# Side-chain changes in a minibinder for a bacterial ATP-binding protein

The binder covers a mixed surface on its target, an ATP-binding protein from Pseudomonadota: helices bearing leucines among polar and charged side chains, and neighbouring loops with arginine, proline and glycine. A 73-residue minibinder, it meets this surface mainly through its second and third helices. All structures and outcomes here are computed predictions, not measurements.

Target sequence: MTSSQHLTLHFANSAEEAPRIARRIEYYLHDKKISDSIINKILLCVDELITNIIAHAYTDKQEHAVLLDCKVVDNVIELELRDDGVPFDPTTQTRPDVKLSLENRDIGGLGIHLVMTLMDKVEYQREGDFNVLKARISTNSRG

Starting binder: SIEREIEAFLKEMKSVAKELEDVDPRGAEFFRIILDAAIKKFNEYKRTKDEYTLGIVLEFGSVLRERAKRILQ

A model of the two together, with the target as the first chain:
Amino acid sequence: MTSSQHLTLHFANSAEEAPRIARRIEYYLHDKKISDSIINKILLCVDELITNIIAHAYTDKQEHAVLLDCKVVDNVIELELRDDGVPFDPTTQTRPDVKLSLENRDIGGLGIHLVMTLMDKVEYQREGDFNVLKARISTNSRG
Amino acid sequence: SIEREIEAFLKEMKSVAKELEDVDPRGAEFFRIILDAAIKKFNEYKRTKDEYTLGIVLEFGSVLRERAKRILQ
């Protein structure tokens, strides 16, 4: 019964946490029989989303907690990330500045178009004091 | 032109992906996922000339450059 529960992780807003988070998610998804192709897309998206939170949610140098939830329901993988940082919707920050060359672009943690390209759906909501980002991908799409 | 610059960049990134295989096979796998997405989006830009699409290609390129720098340097 509990073995079918979702994965919930609390972690510091620090890049040092990323390898541990990735291993926990990979193990969970392997246990759910998710293909390596989809797992790799999920891990890449999680890396970009965590980088985004570290880069944009907090303006101080103090340690803050982030929540990640991952579940597999009816052949859909759903990710949810919650942080209590400043309001920041990465899905609306996507007006690219085409006047910048590849050499001059600041790549400091917004990979949201990559996430939106790899996932079937990405949604943002501000819920009280929390930024909540949800992303979904089907486990049986193009297999 | 910007199209020629992007074509040259993507060609370089294909070579970088091969280098990464020997150093960090898992990182090379992630790099190729991003690279494939960038190539597909660039092909879309070449067909449509849509400036928003160009911006997405540039974002993917920046992610590729940063990942290459972290692993190879």

Each trial alters the binder and is compared with the running best, initially the starting design.

## Trial 1: threonine in place of Leu54

With threonine in place of Leu54, in the third helix, the design ranks about the same. Leucine only grazes the target's Val98, and threonine makes no lasting contact, suggesting a peripheral position. Contacts gained elsewhere bring no clear benefit.

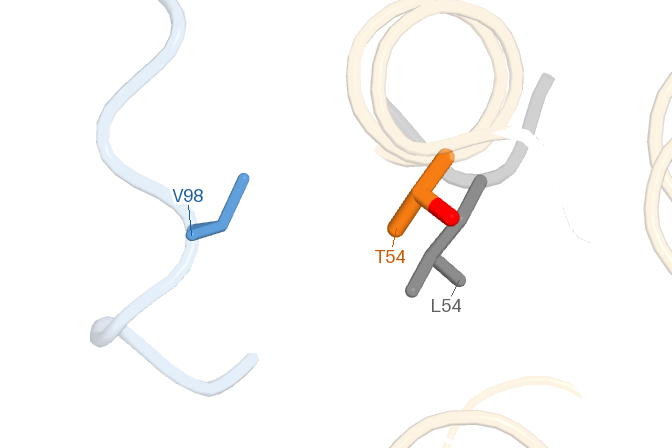
Threonine in place of Leu54 near Val98, with the old side chain gray, the new one orange and target residues blue. The close-ups each come from a single predicted structure, whose polar contacts are dashed; a bond that most other predictions lack is treated as absent in the text.

## Trial 2: phenylalanine in place of Tyr52

Phenylalanine in place of Tyr52, also in the third helix, leaves the ranking level. Tyrosine rests on the target's Pro96 and hydrogen-bonds to His113. Phenylalanine loses that bond but touches both residues, plus Thr94 and Arg95, which may compensate.

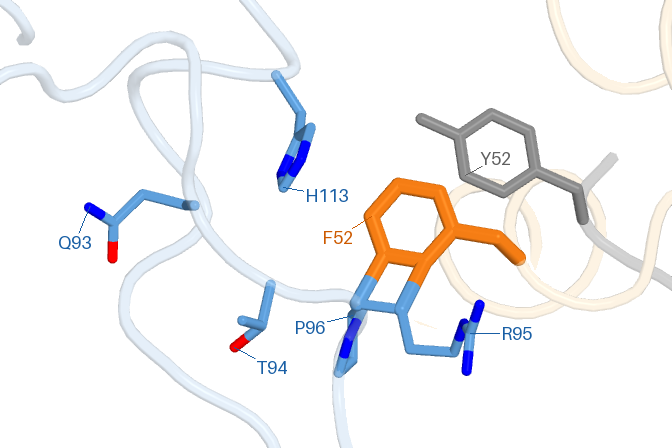
Phenylalanine in place of Tyr52, with target Thr94, Arg95, Pro96 and His113.

## Trial 3: lysine in place of Glu51, tryptophan in place of Tyr52

Lysine in place of Glu51 and tryptophan in place of Tyr52 together make no real difference. Either residue at 51 just brushes the target's Val98. Tryptophan lies along target Thr94, Arg95 and Pro96 but gives up the bond to His113.

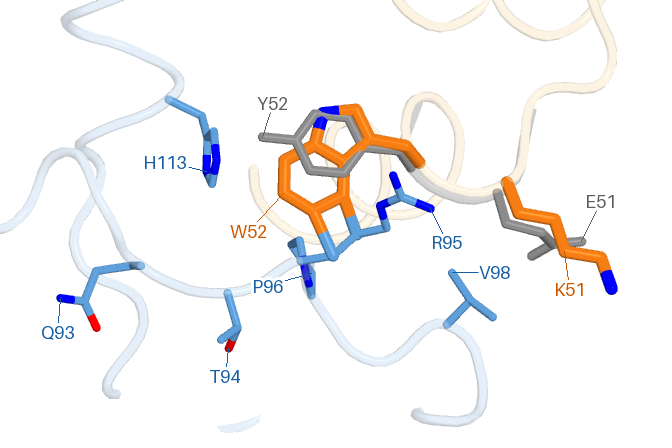
Lysine in place of Glu51 and tryptophan in place of Tyr52, with target Arg95, Pro96, Val98 and His113.

## Trial 4: glutamate in place of Ile34, tryptophan in place of Ile56

The design ranks worse with glutamate in place of Ile34 and tryptophan in place of Ile56. In the second helix, Ile34 nestles against the target's Leu44 and Leu114, which glutamate scarcely reaches; a charge plausibly suits these leucines poorly. Tryptophan keeps Ile56's contact with target His113 and adds Pro96, while the binder's Tyr52 loses its bond to His113. Either change could be responsible.

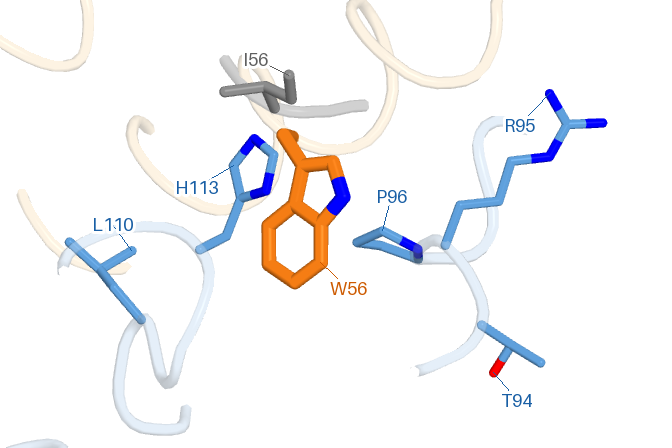
Tryptophan in place of Ile56, with target Pro96, Leu110 and His113.

## Trial 5: arginine in place of Glu51

Arginine in place of Glu51 ranks worse. Only a faint touch on the target's Val98 disappears, too little to explain the result.

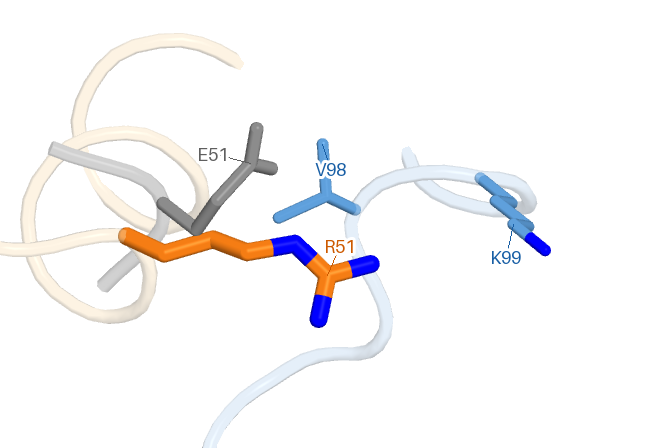
Arginine in place of Glu51, with target Val98 and Lys99.

## Trial 6: phenylalanine in place of Glu29

Putting phenylalanine in place of Glu29, in the second helix, gives a design that ranks worse. Both side chains touch the target's Asn40, but only glutamate hydrogen-bonds to it. A bulky nonpolar ring may be an awkward neighbour for that amide.

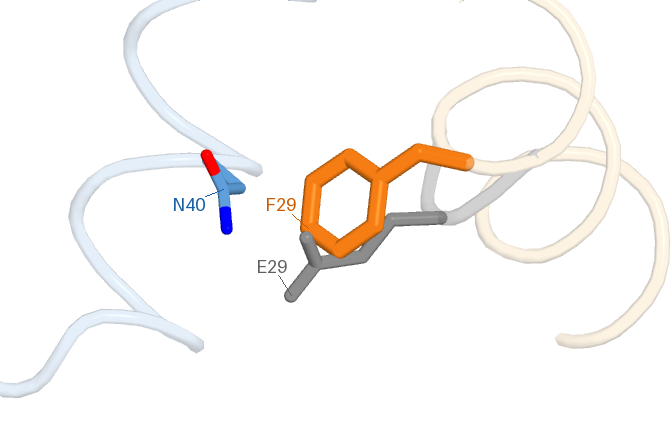
Phenylalanine in place of Glu29, with target Asn40.

## Trial 7: phenylalanine in place of Leu58

The ranking holds steady with phenylalanine in place of Leu58. Leucine reaches from the third helix to the target's Leu102 and Arg105. The ring keeps only Leu102, so the Arg105 contact seems dispensable.

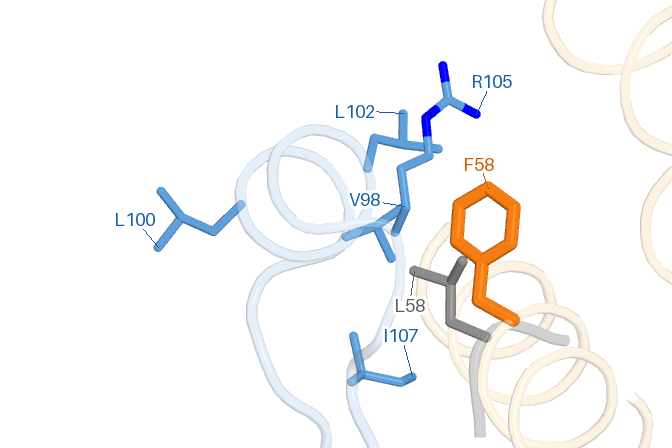
Phenylalanine in place of Leu58, with target Leu102 and Arg105.

## Trial 8: glutamine in place of Phe60

Glutamine in place of Phe60, in the third helix, ranks worse. The ring lies across the target's His113, Leu114 and Thr117, whereas glutamine offers just a hydrogen bond to Thr117. That bond apparently cannot replace broad nonpolar cover.

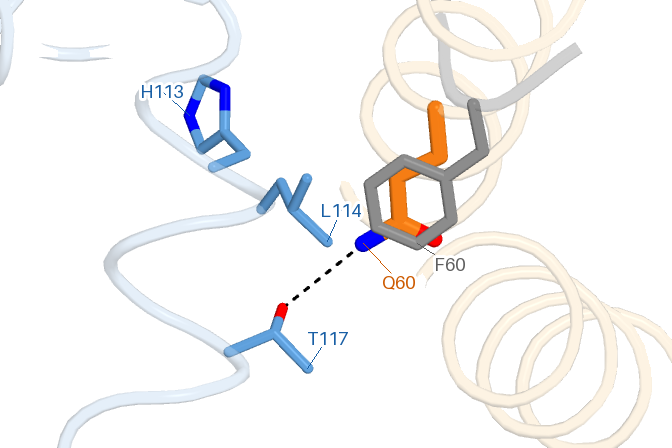
Glutamine in place of Phe60, with target His113, Leu114 and Thr117.

## Trial 9: tyrosine in place of Arg26, threonine in place of Ile33

With tyrosine in place of Arg26 and threonine in place of Ile33, the design ranks far worse and can no longer be placed reliably on the target. In the running best, Arg26 forms a salt bridge with the target's Glu26, and Ile33 fits against its Asn40, Leu44 and Leu118. The second helix gives up a charge and some nonpolar bulk at once, so their shares of the damage are unknown.

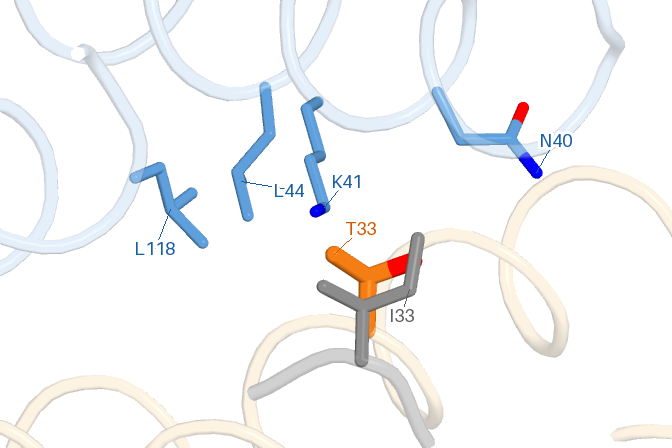
Threonine in place of Ile33, with target Asn40, Leu44 and Leu118.

## Trial 10: aspartate in place of Glu59

Aspartate in place of Glu59, in the third helix, ranks level with the running best. Glutamate touches and hydrogen-bonds to the target's His113; the shorter acid instead forms salt bridges with its Arg95 and Arg105, perhaps an even exchange. The starting design remains the running best.

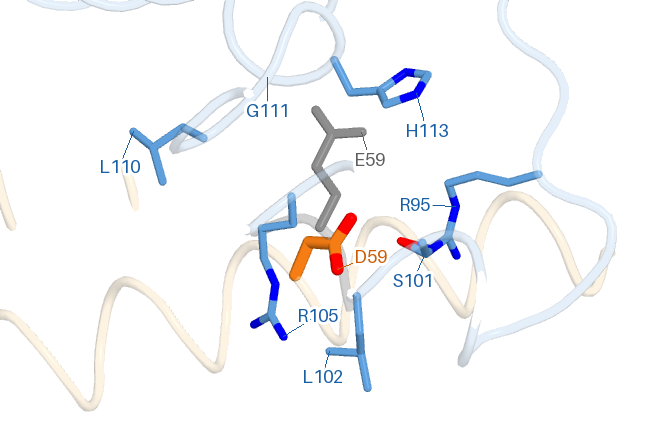
Aspartate in place of Glu59, with target Arg95, Arg105 and His113.

## Trial 11: glutamine in place of Phe30, glutamate in place of Tyr52

Glutamine in place of Phe30 and glutamate in place of Tyr52 together rank better, and both carry forward. In the second helix, glutamine retains the target's Asn40, a natural partner for an amide, but lets go of Leu43. Glu52 trades target Pro96 and His113 for a salt bridge with Arg95. Better polar matching is a plausible reason, though neither change is tested alone.

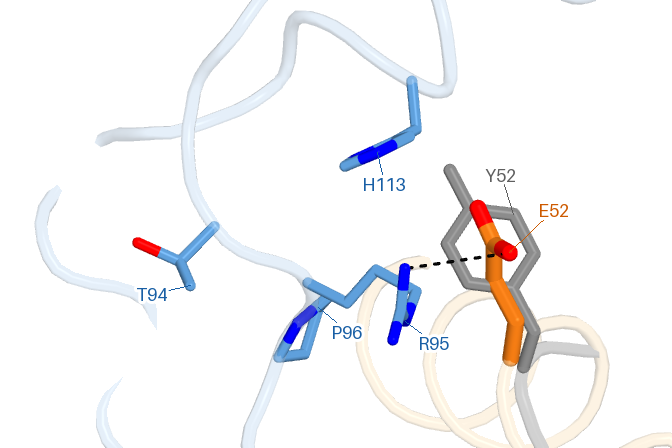
Glutamate in place of Tyr52, with target Arg95, Pro96 and His113.

## Trial 12: phenylalanine in place of Glu52, aspartate in place of Glu59

Combining phenylalanine in place of Glu52 with aspartate in place of Glu59 ranks worse. The ring touches the target's His113, but the bridge to Arg95 is gone. In the running best, Glu59 rests against target Pro96 and His113 and hydrogen-bonds to the histidine's side chain and backbone; aspartate merely skims Arg105, Leu110 and His113. Either loss may matter.

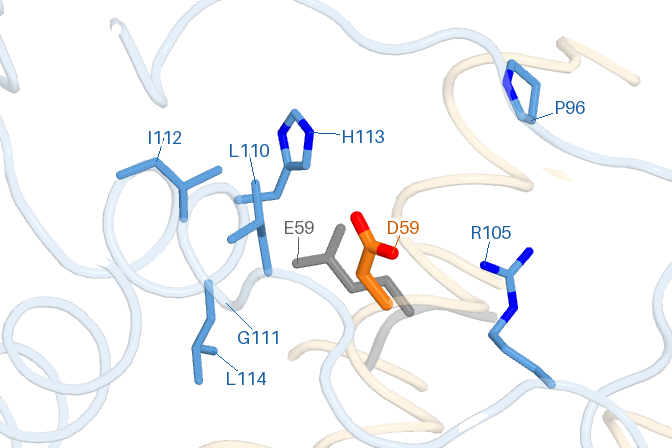
Aspartate in place of Glu59, with target Arg105, Leu110 and His113.

## Trial 13: threonine in place of Glu59

Threonine in place of Glu59 ranks far worse. Short and uncharged, it touches only the target's Leu110 and loses the bonds to His113, probably for want of both reach and a carboxylate. The binder's Gln30 also slips off target Asn40.

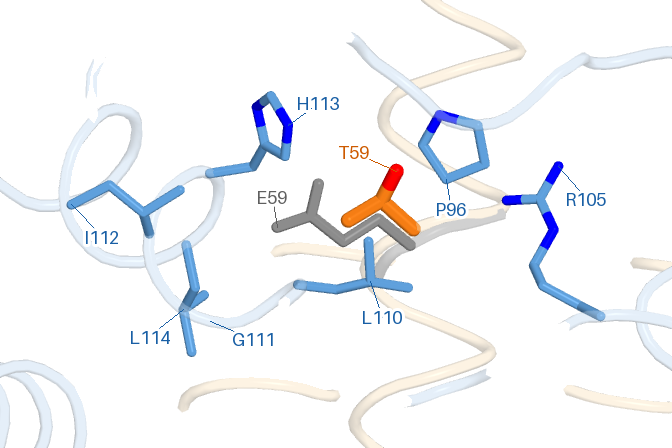
Threonine in place of Glu59, with target Leu110 and His113.

## Trial 14: lysine in place of Gly61

Lysine in place of Gly61, in the third helix, leaves the ranking essentially unchanged. Neither residue holds a contact with the target, and contacts lost elsewhere carry no evident cost.

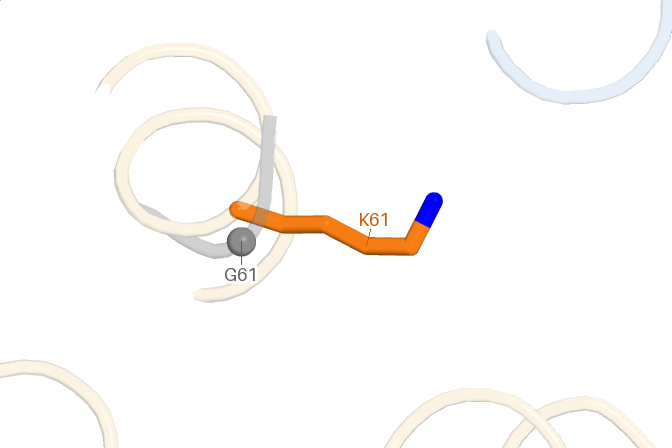
Lysine in place of Gly61, with no target residue close enough to draw.

## Trial 15: aspartate in place of Glu59

Tried alone on the current running best, aspartate in place of Glu59 ranks worse. It loses glutamate's hydrogen bonds to the target's His113 and only brushes Arg95, Gly109 and His113. The salt bridges that may have compensated in trial 10 are absent, possibly because the binder's Glu52 now competes for Arg95.

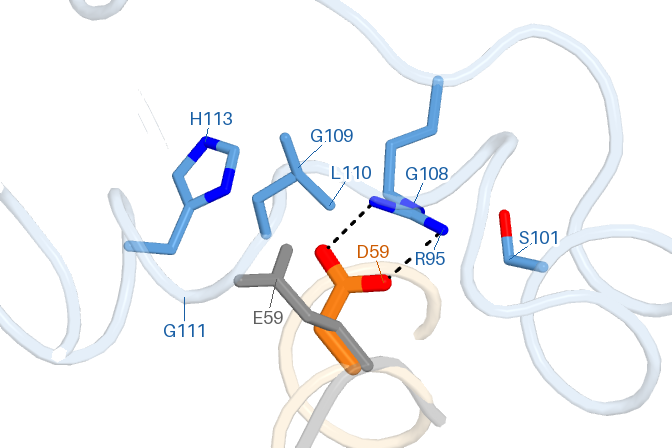
Aspartate in place of Glu59, with target Arg95, Gly109 and His113.

## Trial 16: alanine in place of Glu29

The design ranks better with alanine in place of Glu29, and the change is kept. By this stage Glu29 leans on the target's Asn40 without hydrogen-bonding, and alanine hardly meets it. Less contact does not itself explain the gain; alanine may stabilize the helix or relieve crowding, which would also fit phenylalanine's poor showing.

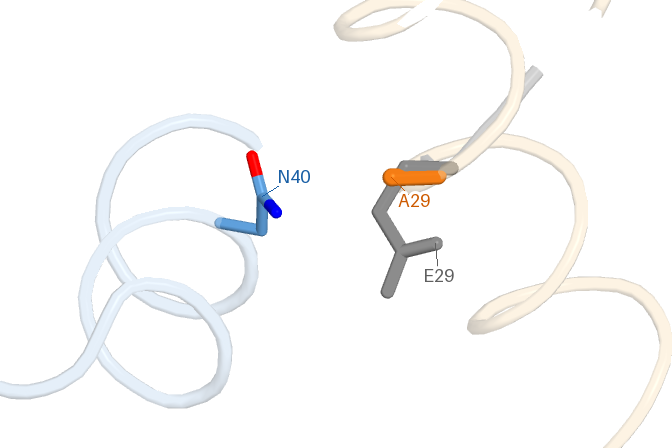
Alanine in place of Glu29, with target Asn40.

## Trial 17: valine in place of Ile34

Valine in place of Ile34 ranks better and joins the running best. Both sit against the target's Leu44 and Leu114, while the binder's Glu59 loses a hydrogen bond to the backbone of target Gly111. The contacts leave the gain unexplained, though a smaller nonpolar side chain might fit more comfortably.

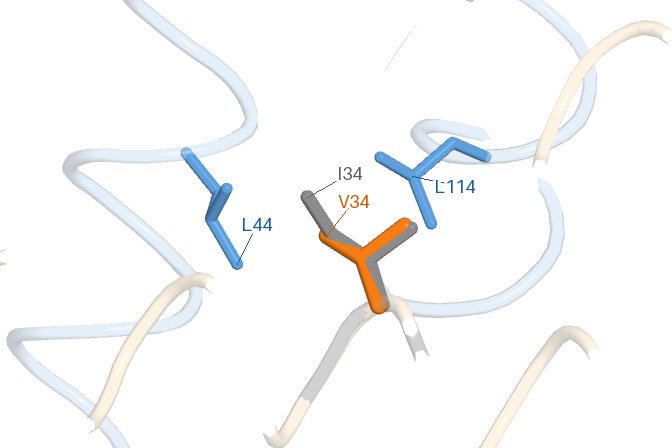
Valine in place of Ile34, with target Leu44 and Leu114.

## The final design

The best design carries Ala29, Gln30, Val34 and Glu52. It ranks far better than the start, and its interface is predicted with confidence.

Final binder: SIEREIEAFLKEMKSVAKELEDVDPRGAAQFRIVLDAAIKKFNEYKRTKDEETLGIVLEFGSVLRERAKRILQ

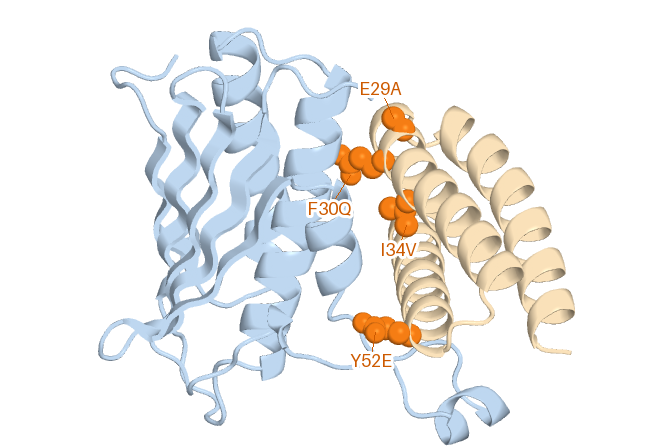
The final complex, with the target pale blue, the binder pale orange and side chains that differ from the start as orange spheres.

## What this target wants from a binder

The predictions favor a nonpolar centre. The binder's Ile33, Val34 and Phe60 together cover target Leu44, Leu114 and Leu118, with Ile56 against His113. They also favor glutamate at binder position 59, long enough in the final model to hydrogen-bond to the target's His113 side chain and the backbone of Ile112, His113 and Leu114.

Around that centre, the favored design matches polarity and charge. Its Gln30 hydrogen-bonds to target Asn40 and its Glu52 lies against Arg95, though these two are supported only as a pair. Its Arg26 bridges to target Glu26, and its Arg67 and Arg70, never varied, to Asp47. Alanine is preferred at binder position 29, while 54, 58 and 61 tolerate the changes tried.

In the binder, the predictions argue against shortening Glu59, glutamine at 60, phenylalanine at 29 and arginine at 51. They also disfavor replacing Arg26 and Ile33 together, and combining a charge at 34 with tryptophan at 56.